The target is an archaeal ribosome-associated protein of the HPF/RaiA family.

Target sequence: MSGGTPKTKPEHIQFVGVSELSPEDQESVSKITTEHYDKIKRSVHNLTNLTVHVKTYQQDGNRKKYSMHVRVDTPTKQQFVSTNSDDWELPKALHKAFEDIMNQIHHKLHTDVSRPS

Starting nanobody (VHH), numbered sequentially along the chain: QLQLVETGGGLVKPGGSLRLSCVVSGFTSRFLYMAWVRQAPGKELEWVSSIKWNSDTTYYEDSVKGRFTISTDNAKNTLYLQMSSLKPEDTAVYYCAYILMPRSKDKSNFLHWGQGTQVTVSS

In silico complex, binder last:
Amino acid sequence: MSGGTPKTKPEHIQFVGVSELSPEDQESVSKITTEHYDKIKRSVHNLTNLTVHVKTYQQDGNRKKYSMHVRVDTPTKQQFVSTNSDDWELPKALHKAFEDIMNQIHHKLHTDVSRPS
Amino acid sequence: QLQLVETGGGLVKPGGSLRLSCVVSGFTSRFLYMAWVRQAPGKELEWVSSIKWNSDTTYYEDSVKGRFTISTDNAKNTLYLQMSSLKPEDTAVYYCAYILMPRSKDKSNFLHWGQGTQVTVSS
Repeated sequence: MSGGTPKTKPEHIQFVGVSELSPEDQESVSKITTEHYDKIKRSVHNLTNLTVHVKTYQQDGNRKKYSMHVRVDTPTKQQFVSTNSDDWELPKALHKAFEDIMNQIHHKLHTDVSRPS
Repeated sequence: QLQLVETGGGLVKPGGSLRLSCVVSGFTSRFLYMAWVRQAPGKELEWVSSIKWNSDTTYYEDSVKGRFTISTDNAKNTLYLQMSSLKPEDTAVYYCAYILMPRSKDKSNFLHWGQGTQVTVSS
């Protein structure tokens, strides 16, 4: 710790609101995040941070609704953020958030190639 | 309801060996990773090794690779860490944990920890 930090951590992945979830939902977060992380990393070539924030709301007594905030940061200071991906099923909400991220990345890469200078 | 109980720690001389065990009870995930993490006096928590349940997929921190072996016994719901060629730098409280992603050191990655077992490597 007293020395410098010449290189950043290659896998800085943060989770918020996941420890309170059921074991089944935690499993879904781990599986879905792993799958999409690999795709994101291939598309942007490198990332400095991935944040997955799960908000849980009780709308109908025992029934829970999930809202996702997913953020990807790159070394080139690009940011991709997905918010308001809501669903009564956590896996669906999380997939929506990651699909939104991938759509944003695809659009950025297409736009950059199409509009050089 | 989820419980993780570590055993097998103790005092050992440099170059010695120990085998840590972690018995898991309660809900277990088919897709979560298990890990050994450690904390030396005055140091931050350090990831040591990870394994995916029912898988040959293992991960090791560089300083323990070749000396430590992580494994599971699925019939007994037990995680092991076989430690060899122990060094004074390996002195720490060792915890088994459920984690979301392998090799992430971020504290939010660690869902559940056991009580820990002390490993002391000293002449």

All structures and changes in binding described here are computed predictions rather than measurements.

## Design 1: D106I+S108Y

Both replacements lie in the binder's CDR3 loop, where D106 rests against target Q14 and S108 contacts target F15, hydrogen-bonding to its backbone. In short, D106I+S108Y is predicted to bind far worse. The variant cannot be placed reliably, so its contacts are unknown. Loss of the serine hydrogen bond may contribute. The starting design remains the baseline.

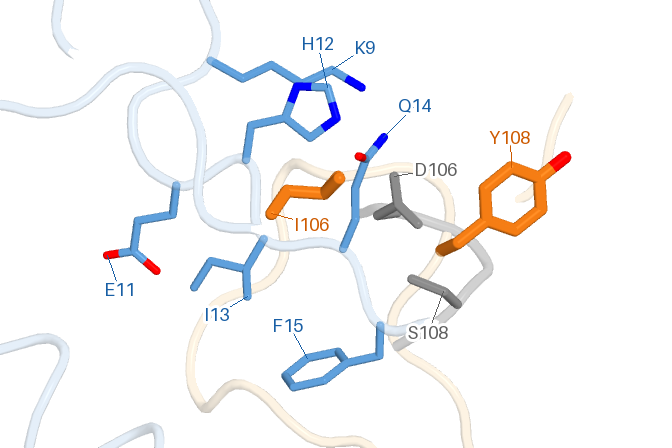
D106I+S108Y overlaid on the baseline pose near target Q14 and F15, with old side chains gray, new ones orange and target residues blue. Each close-up shows one of several predicted models, with close polar atoms joined by dashes; the discussion ignores those that don't recur across predictions.

## Design 2: R103K+S108M

In CDR3, R103 forms a salt bridge with target E11, while S108 bonds to the target backbone. The R103K+S108M variant loses predicted affinity and is set aside. Its pose is uncertain. Lysine keeps the charge, whereas methionine has no hydroxyl, but their effects cannot be separated.

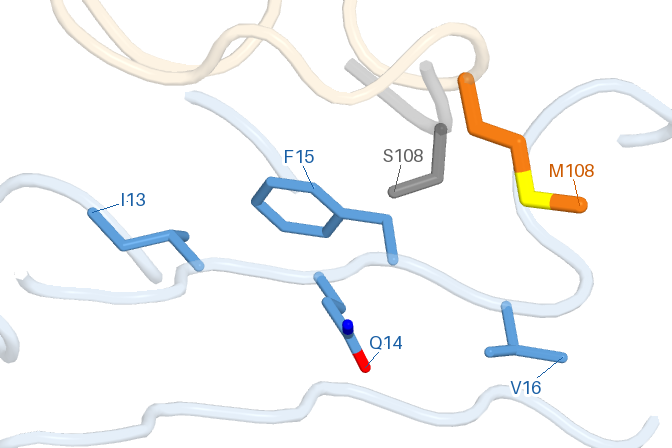
S108M beside target I13, Q14, F15 and V16.

## Design 3: S108M+H112M

Replacement of S108, the partner of target F15, is paired here with that of CDR3 residue H112, which grazes target Q26. If the binder acquires S108M+H112M, the complex is expected to be much less stable. No dependable pose emerges to apportion the loss, and the baseline stands.

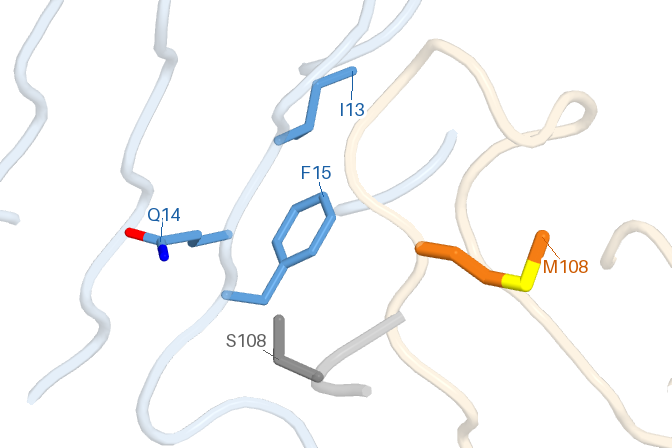
S108M overlaid on the baseline pose near target I13, Q14 and F15.

## Design 4: S108Y

Binder S108 alone is replaced, removing the hydroxyl that meets the backbone of target F15. In silico, S108Y should lower affinity, and it is not kept. Although the new geometry is unresolved, tyrosine probably carries its hydroxyl too far out to reproduce the serine bond.

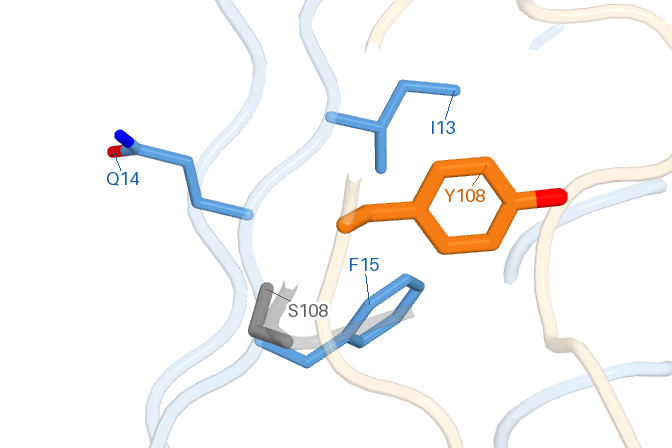
S108Y superimposed on the baseline pose beside target I13, Q14 and F15.

## Design 5: F31Y+Y33K

In CDR1, F31 lies against target E27 and bonds to it through the binder backbone, while Y33 brushes target S30 and T34. The prediction for F31Y+Y33K is a probable impairment, so neither is retained. With no trustworthy pose, the contacts offer no explanation.

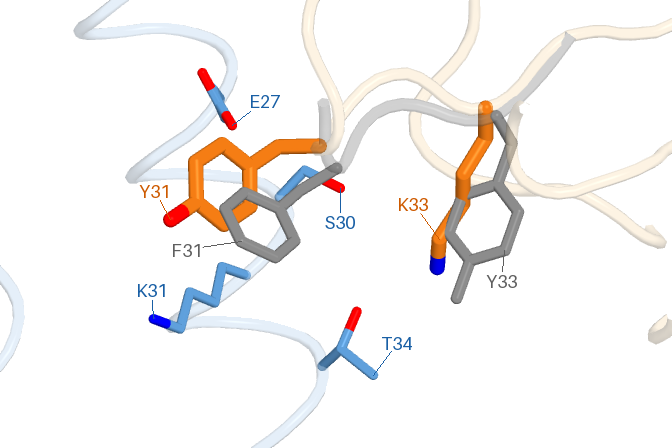
F31Y+Y33K overlaid on the baseline pose near target E27, S30 and T34.

## Design 6: L100W+S108R

CDR3 residue L100 nestles against target F15, V18 and S30, its backbone bonding to S30, and binder S108 also meets F15. L100W+S108R is modelled as a strongly affinity-reducing change and is dropped. The binding mode is uncertain, but two much larger side chains could crowd the surface around target F15.

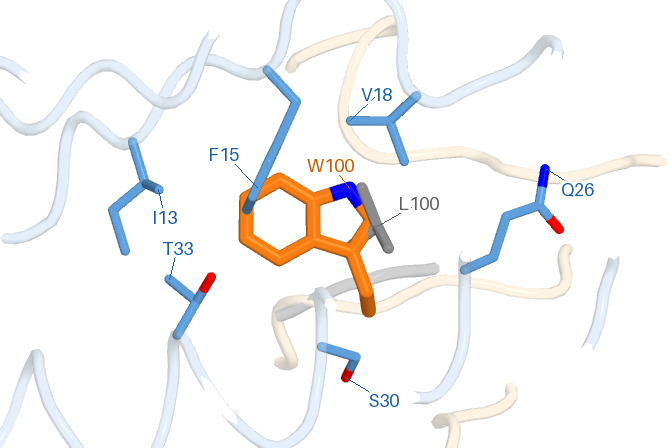
L100W overlaid on the baseline pose among target F15, V18, Q26 and S30.

## Design 7: R103G+L111V

These replacements shorten binder R103, which pairs with target E11, and CDR3 residue L111, which leans on target S19 and Q26. In brief, predicted binding is likely unchanged, and the baseline stays. The pose shifts, G103 makes no lasting contact, and V111 only skims the leucine's partners. The salt bridge thus appears dispensable in this setting.

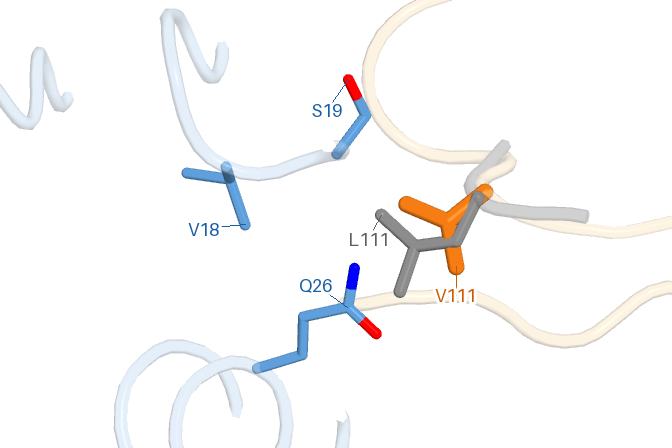
L111V beside target V18, S19 and Q26.

## Design 8: S104F

S104 in CDR3 makes only glancing contact with target E11 and I13. The S104F variant gains substantially in predicted affinity and becomes the baseline. F104 lies against target E11, H12, I13 and Y37. Binder D106 also gains contact with target H12 and I13, including a hydrogen bond to the I13 backbone. The ring plausibly fills space between strand and helix, steadying the loop.

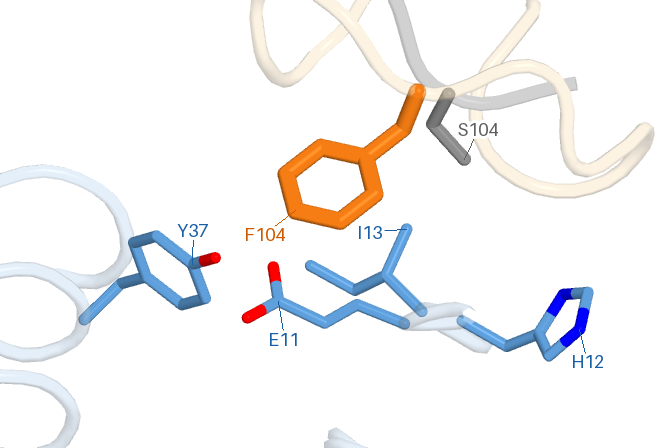
S104F among target E11, H12, I13 and Y37.

## Design 9: D106K

Binder D106 now touches target H12 and I13, hydrogen-bonding to the former and to the backbone of the latter. With D106K, the complex is expected to be far less stable, so aspartate stays. No reliable pose is found. Lysine reverses the charge and cannot accept hydrogen bonds through its side chain, which may explain the loss.

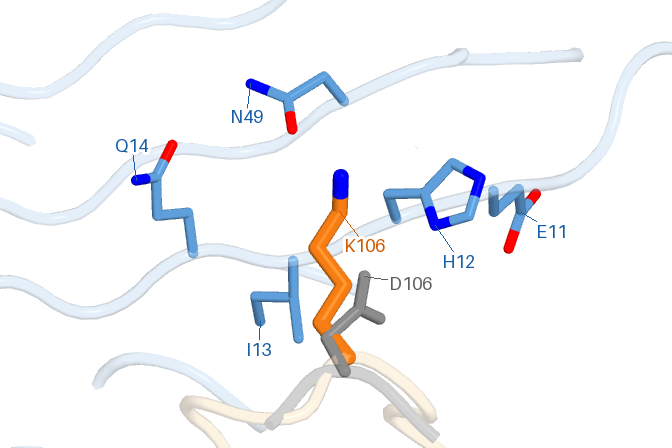
D106K overlaid on the baseline pose near target H12, I13 and Q14.

## Design 10: S108G

This replacement removes the side chain through which binder S108 bonds to target F15. By computation, S108G should lower affinity, and serine is retained. G108 scarcely reaches F15. Binder L32 and L111 gain contact with target Q26 and S19, respectively, but binder S29 loses its bond to target E27 and binder L100 its packing against target S30. Since both glycine and tyrosine fare worse, the position seems to need a small hydrogen-bonding group.

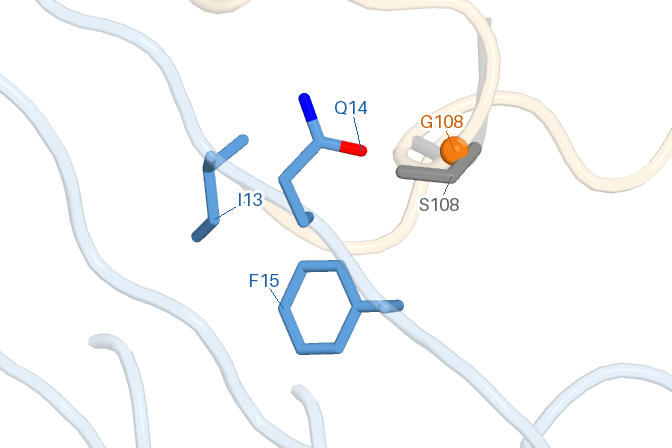
S108G beside target I13, Q14 and F15.

## Design 11: F104G+D106Y

Binder F104 covers target E11, H12, I13 and Y37, and binder D106 bonds to H12 and I13. For F104G+D106Y, the forecast is a severe impairment, and the pair is discarded. Its contacts cannot be assigned, though losing ring and carboxylate together may release the loop from the target strand.

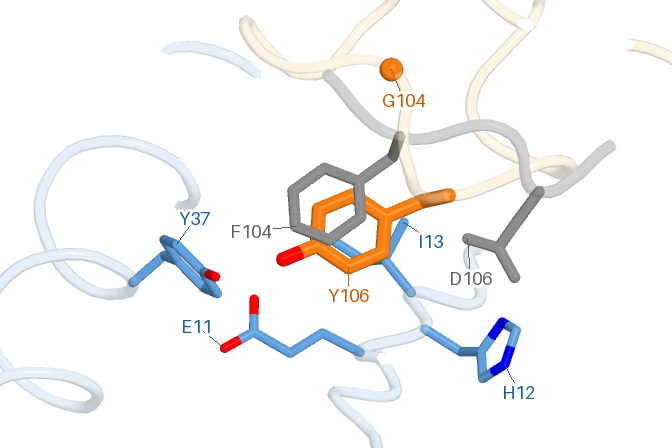
F104G+D106Y overlaid on the baseline pose near target E11, H12, I13 and Y37.

## Design 12: L111Y

In the current baseline, binder L111 rests on target Q26. L111Y is predicted to be a sharply affinity-reducing change, so leucine remains. The variant has no well-defined pose. Because valine is tolerated alongside R103G, limited room for a rigid ring is a reasonable inference.

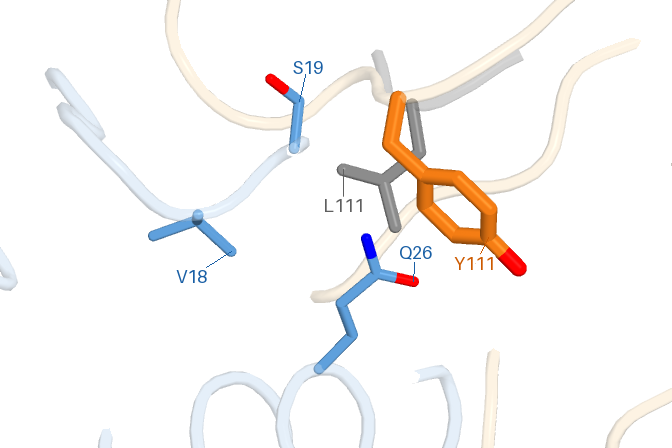
L111Y superimposed on the baseline pose beside target V18, S19 and Q26.

## Design 13: D106Y

Binder D106, bonded to target H12 and I13, is replaced with binder F104 left intact. Put briefly, D106Y is expected to bind much worse and is not adopted. Its placement is doubtful, but the result suggests, as with lysine, that a compact hydrogen-bond acceptor suits this strand. D106Y alone could therefore account for the outcome of design 11.

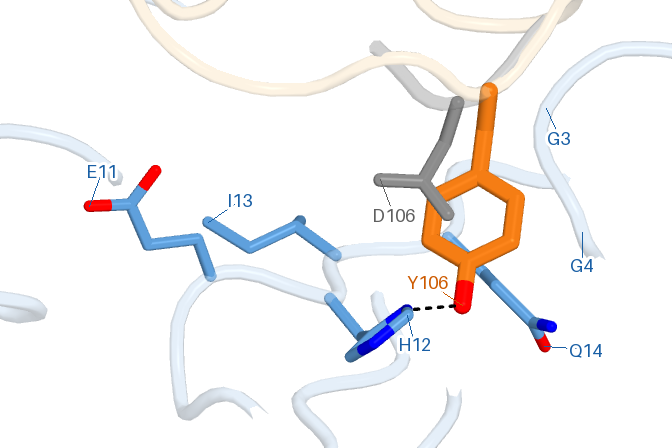
D106Y near target E11, H12, I13 and Q14.

## Design 14: N109K

CDR3 residue N109 only lightly contacts target I13 and F15. The N109K variant loses considerable affinity in the model, leaving the baseline unchanged. No pose is secure, and such slight original contacts do not explain the loss. A long, charged side chain may be poorly accommodated beside these hydrophobic residues.

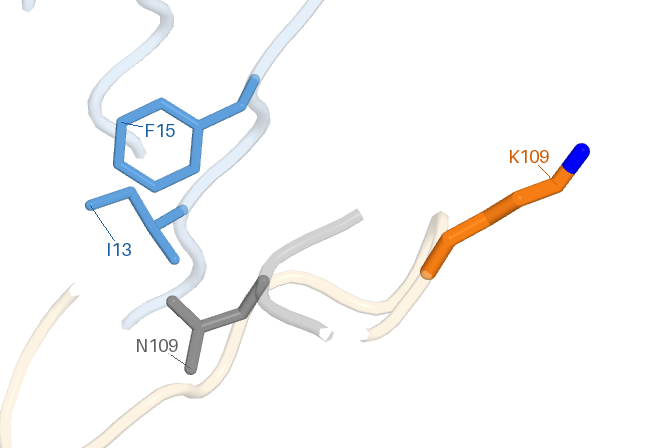
N109K overlaid on the baseline pose near target I13 and F15.

## Design 15: M101V+F104G

In CDR3, M101 spans target I13, F15, T33, T34 and Y37, while F104 meets target E11, H12, I13 and Y37. Given M101V+F104G, the modelled complex is less stable, and the pair is not kept. V101 retains I13, F15 and T33 but misses T34 and Y37, and G104 has no persistent partner. Reduced coverage of the target is the likely cause, though the share of each replacement is unknown.

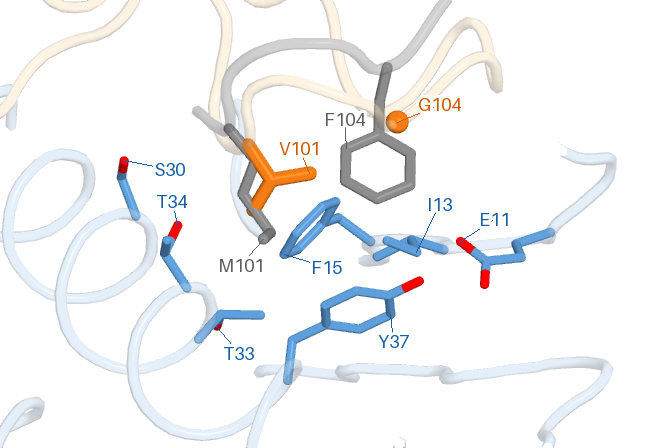
M101V+F104G among target I13, F15, T33, T34 and Y37.

## Design 16: F31K+K105I

F31 in CDR1 leans on target E27, whereas K105 in CDR3 has no consistent target contact. In silico, F31K+K105I should raise affinity, and both enter the baseline. K31 still lies against E27, and I105 remains unengaged. Binder L100 trades packing against target S30 for Q26, and binder L111 regains target S19. Lysine may complement the glutamate's charge, but no salt bridge is seen and neither replacement is tested alone.

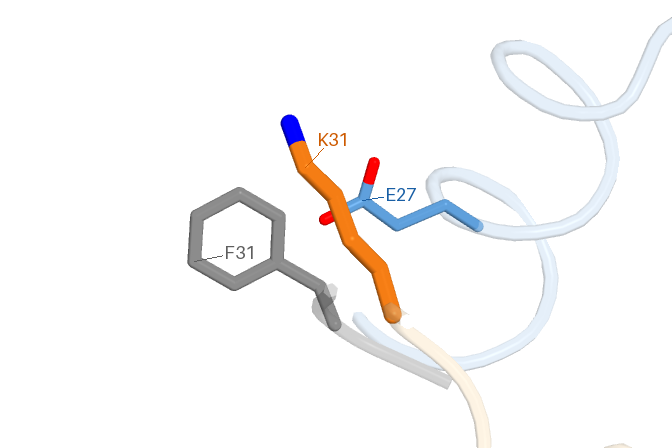
F31K beside target E27.

## Design 17: I99S+F104G

CDR3 residue I99 makes no sustained target contact, while binder F104 sits against target E11, H12, I13 and Y37. The prediction for I99S+F104G is a probable improvement, and both are carried forward.

S99 remains without a target partner, but the G104 backbone bonds to target E11 and the pose shifts. Framework residues W47 and D62 reach target T8, the latter by a hydrogen bond, and Y59 in CDR2 meets target K7. Binder M101 releases target Y37, and binder D106 releases target H12. Since F104G accompanies losses in other pairings, the gain may depend on S99 and a flexible G104 together permitting the new orientation.

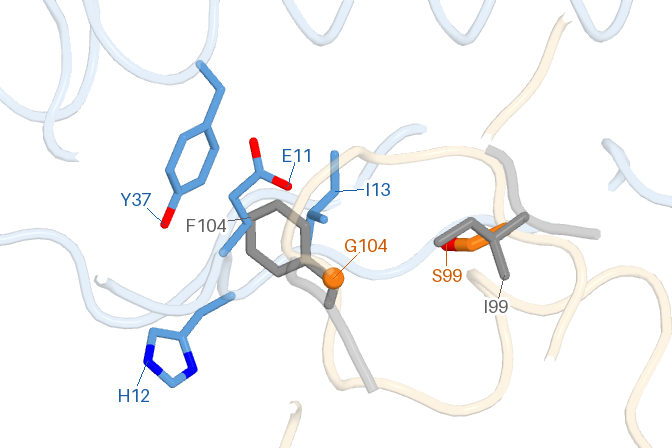
I99S+F104G with target E11, H12, I13 and Y37.

## Design 18: G104Y

Binder G104, whose backbone bonds to target E11, is exchanged for an aromatic residue. G104Y is computed to be a strongly affinity-reducing change, so glycine stays. Y104 reaches target I13 and Y37, but the pose shifts again, breaking the contacts of binder W47 and Y59 with target T8 and K7 and the bond from binder D62 to T8. Set against S104F, this suggests that a ring's value depends on the surrounding loop and pose, although the tyrosine hydroxyl may also matter.

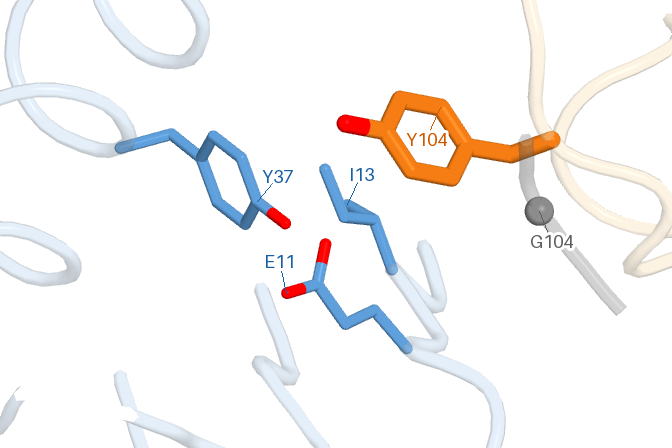
G104Y near target E11, I13 and Y37.

## What the predictions favor

Design 17 is the best overall. It carries F31K+I99S+S104G+K105I relative to the start and is predicted to bind far better, with a confidently modelled interface.

Final sequence: QLQLVETGGGLVKPGGSLRLSCVVSGFTSRKLYMAWVRQAPGKELEWVSSIKWNSDTTYYEDSVKGRFTISTDNAKNTLYLQMSSLKPEDTAVYYCAYSLMPRGIDKSNFLHWGQGTQVTVSS

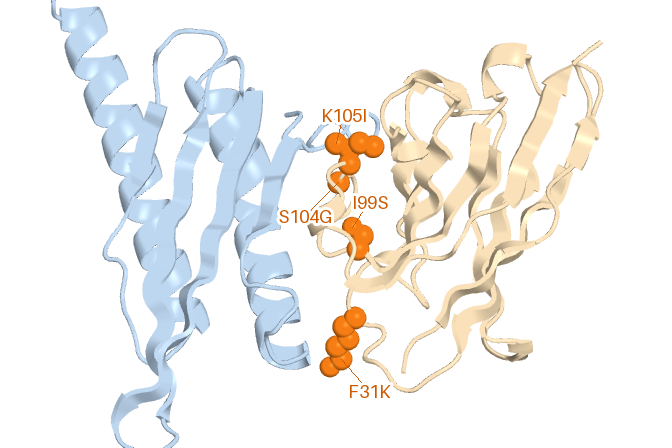
The final complex, with the target pale blue, the binder pale orange and side chains that differ from the start shown as orange spheres.

The predictions favor a CDR3 that lays hydrophobic side chains between the target's strand and helix: L100 against target F15 and V18, and a long M101 across target I13, F15, T33 and T34. Small polar residues suit the strand itself, with binder S108 and N109 bonding to the backbone of target F15 and I13, and binder D106 lying beside target Q14. A modest aliphatic residue suits binder position 111, and lysine at binder position 31 is compatible with target E27.

At binder position 104, phenylalanine is favored with I99, whereas glycine is favored with S99. In the latter arrangement, binder W47, Y59 and D62 engage the target loop from K7 to P10. Binder R103, seemingly dispensable at the start, here forms salt bridges with target E11 and D38, though its importance in this pose is untested.

The predictions disfavor lysine or tyrosine at binder position 106, glycine or bulky residues at 108, lysine at 109, tyrosine at 111, and tyrosine at 104 once the framework engages the target loop.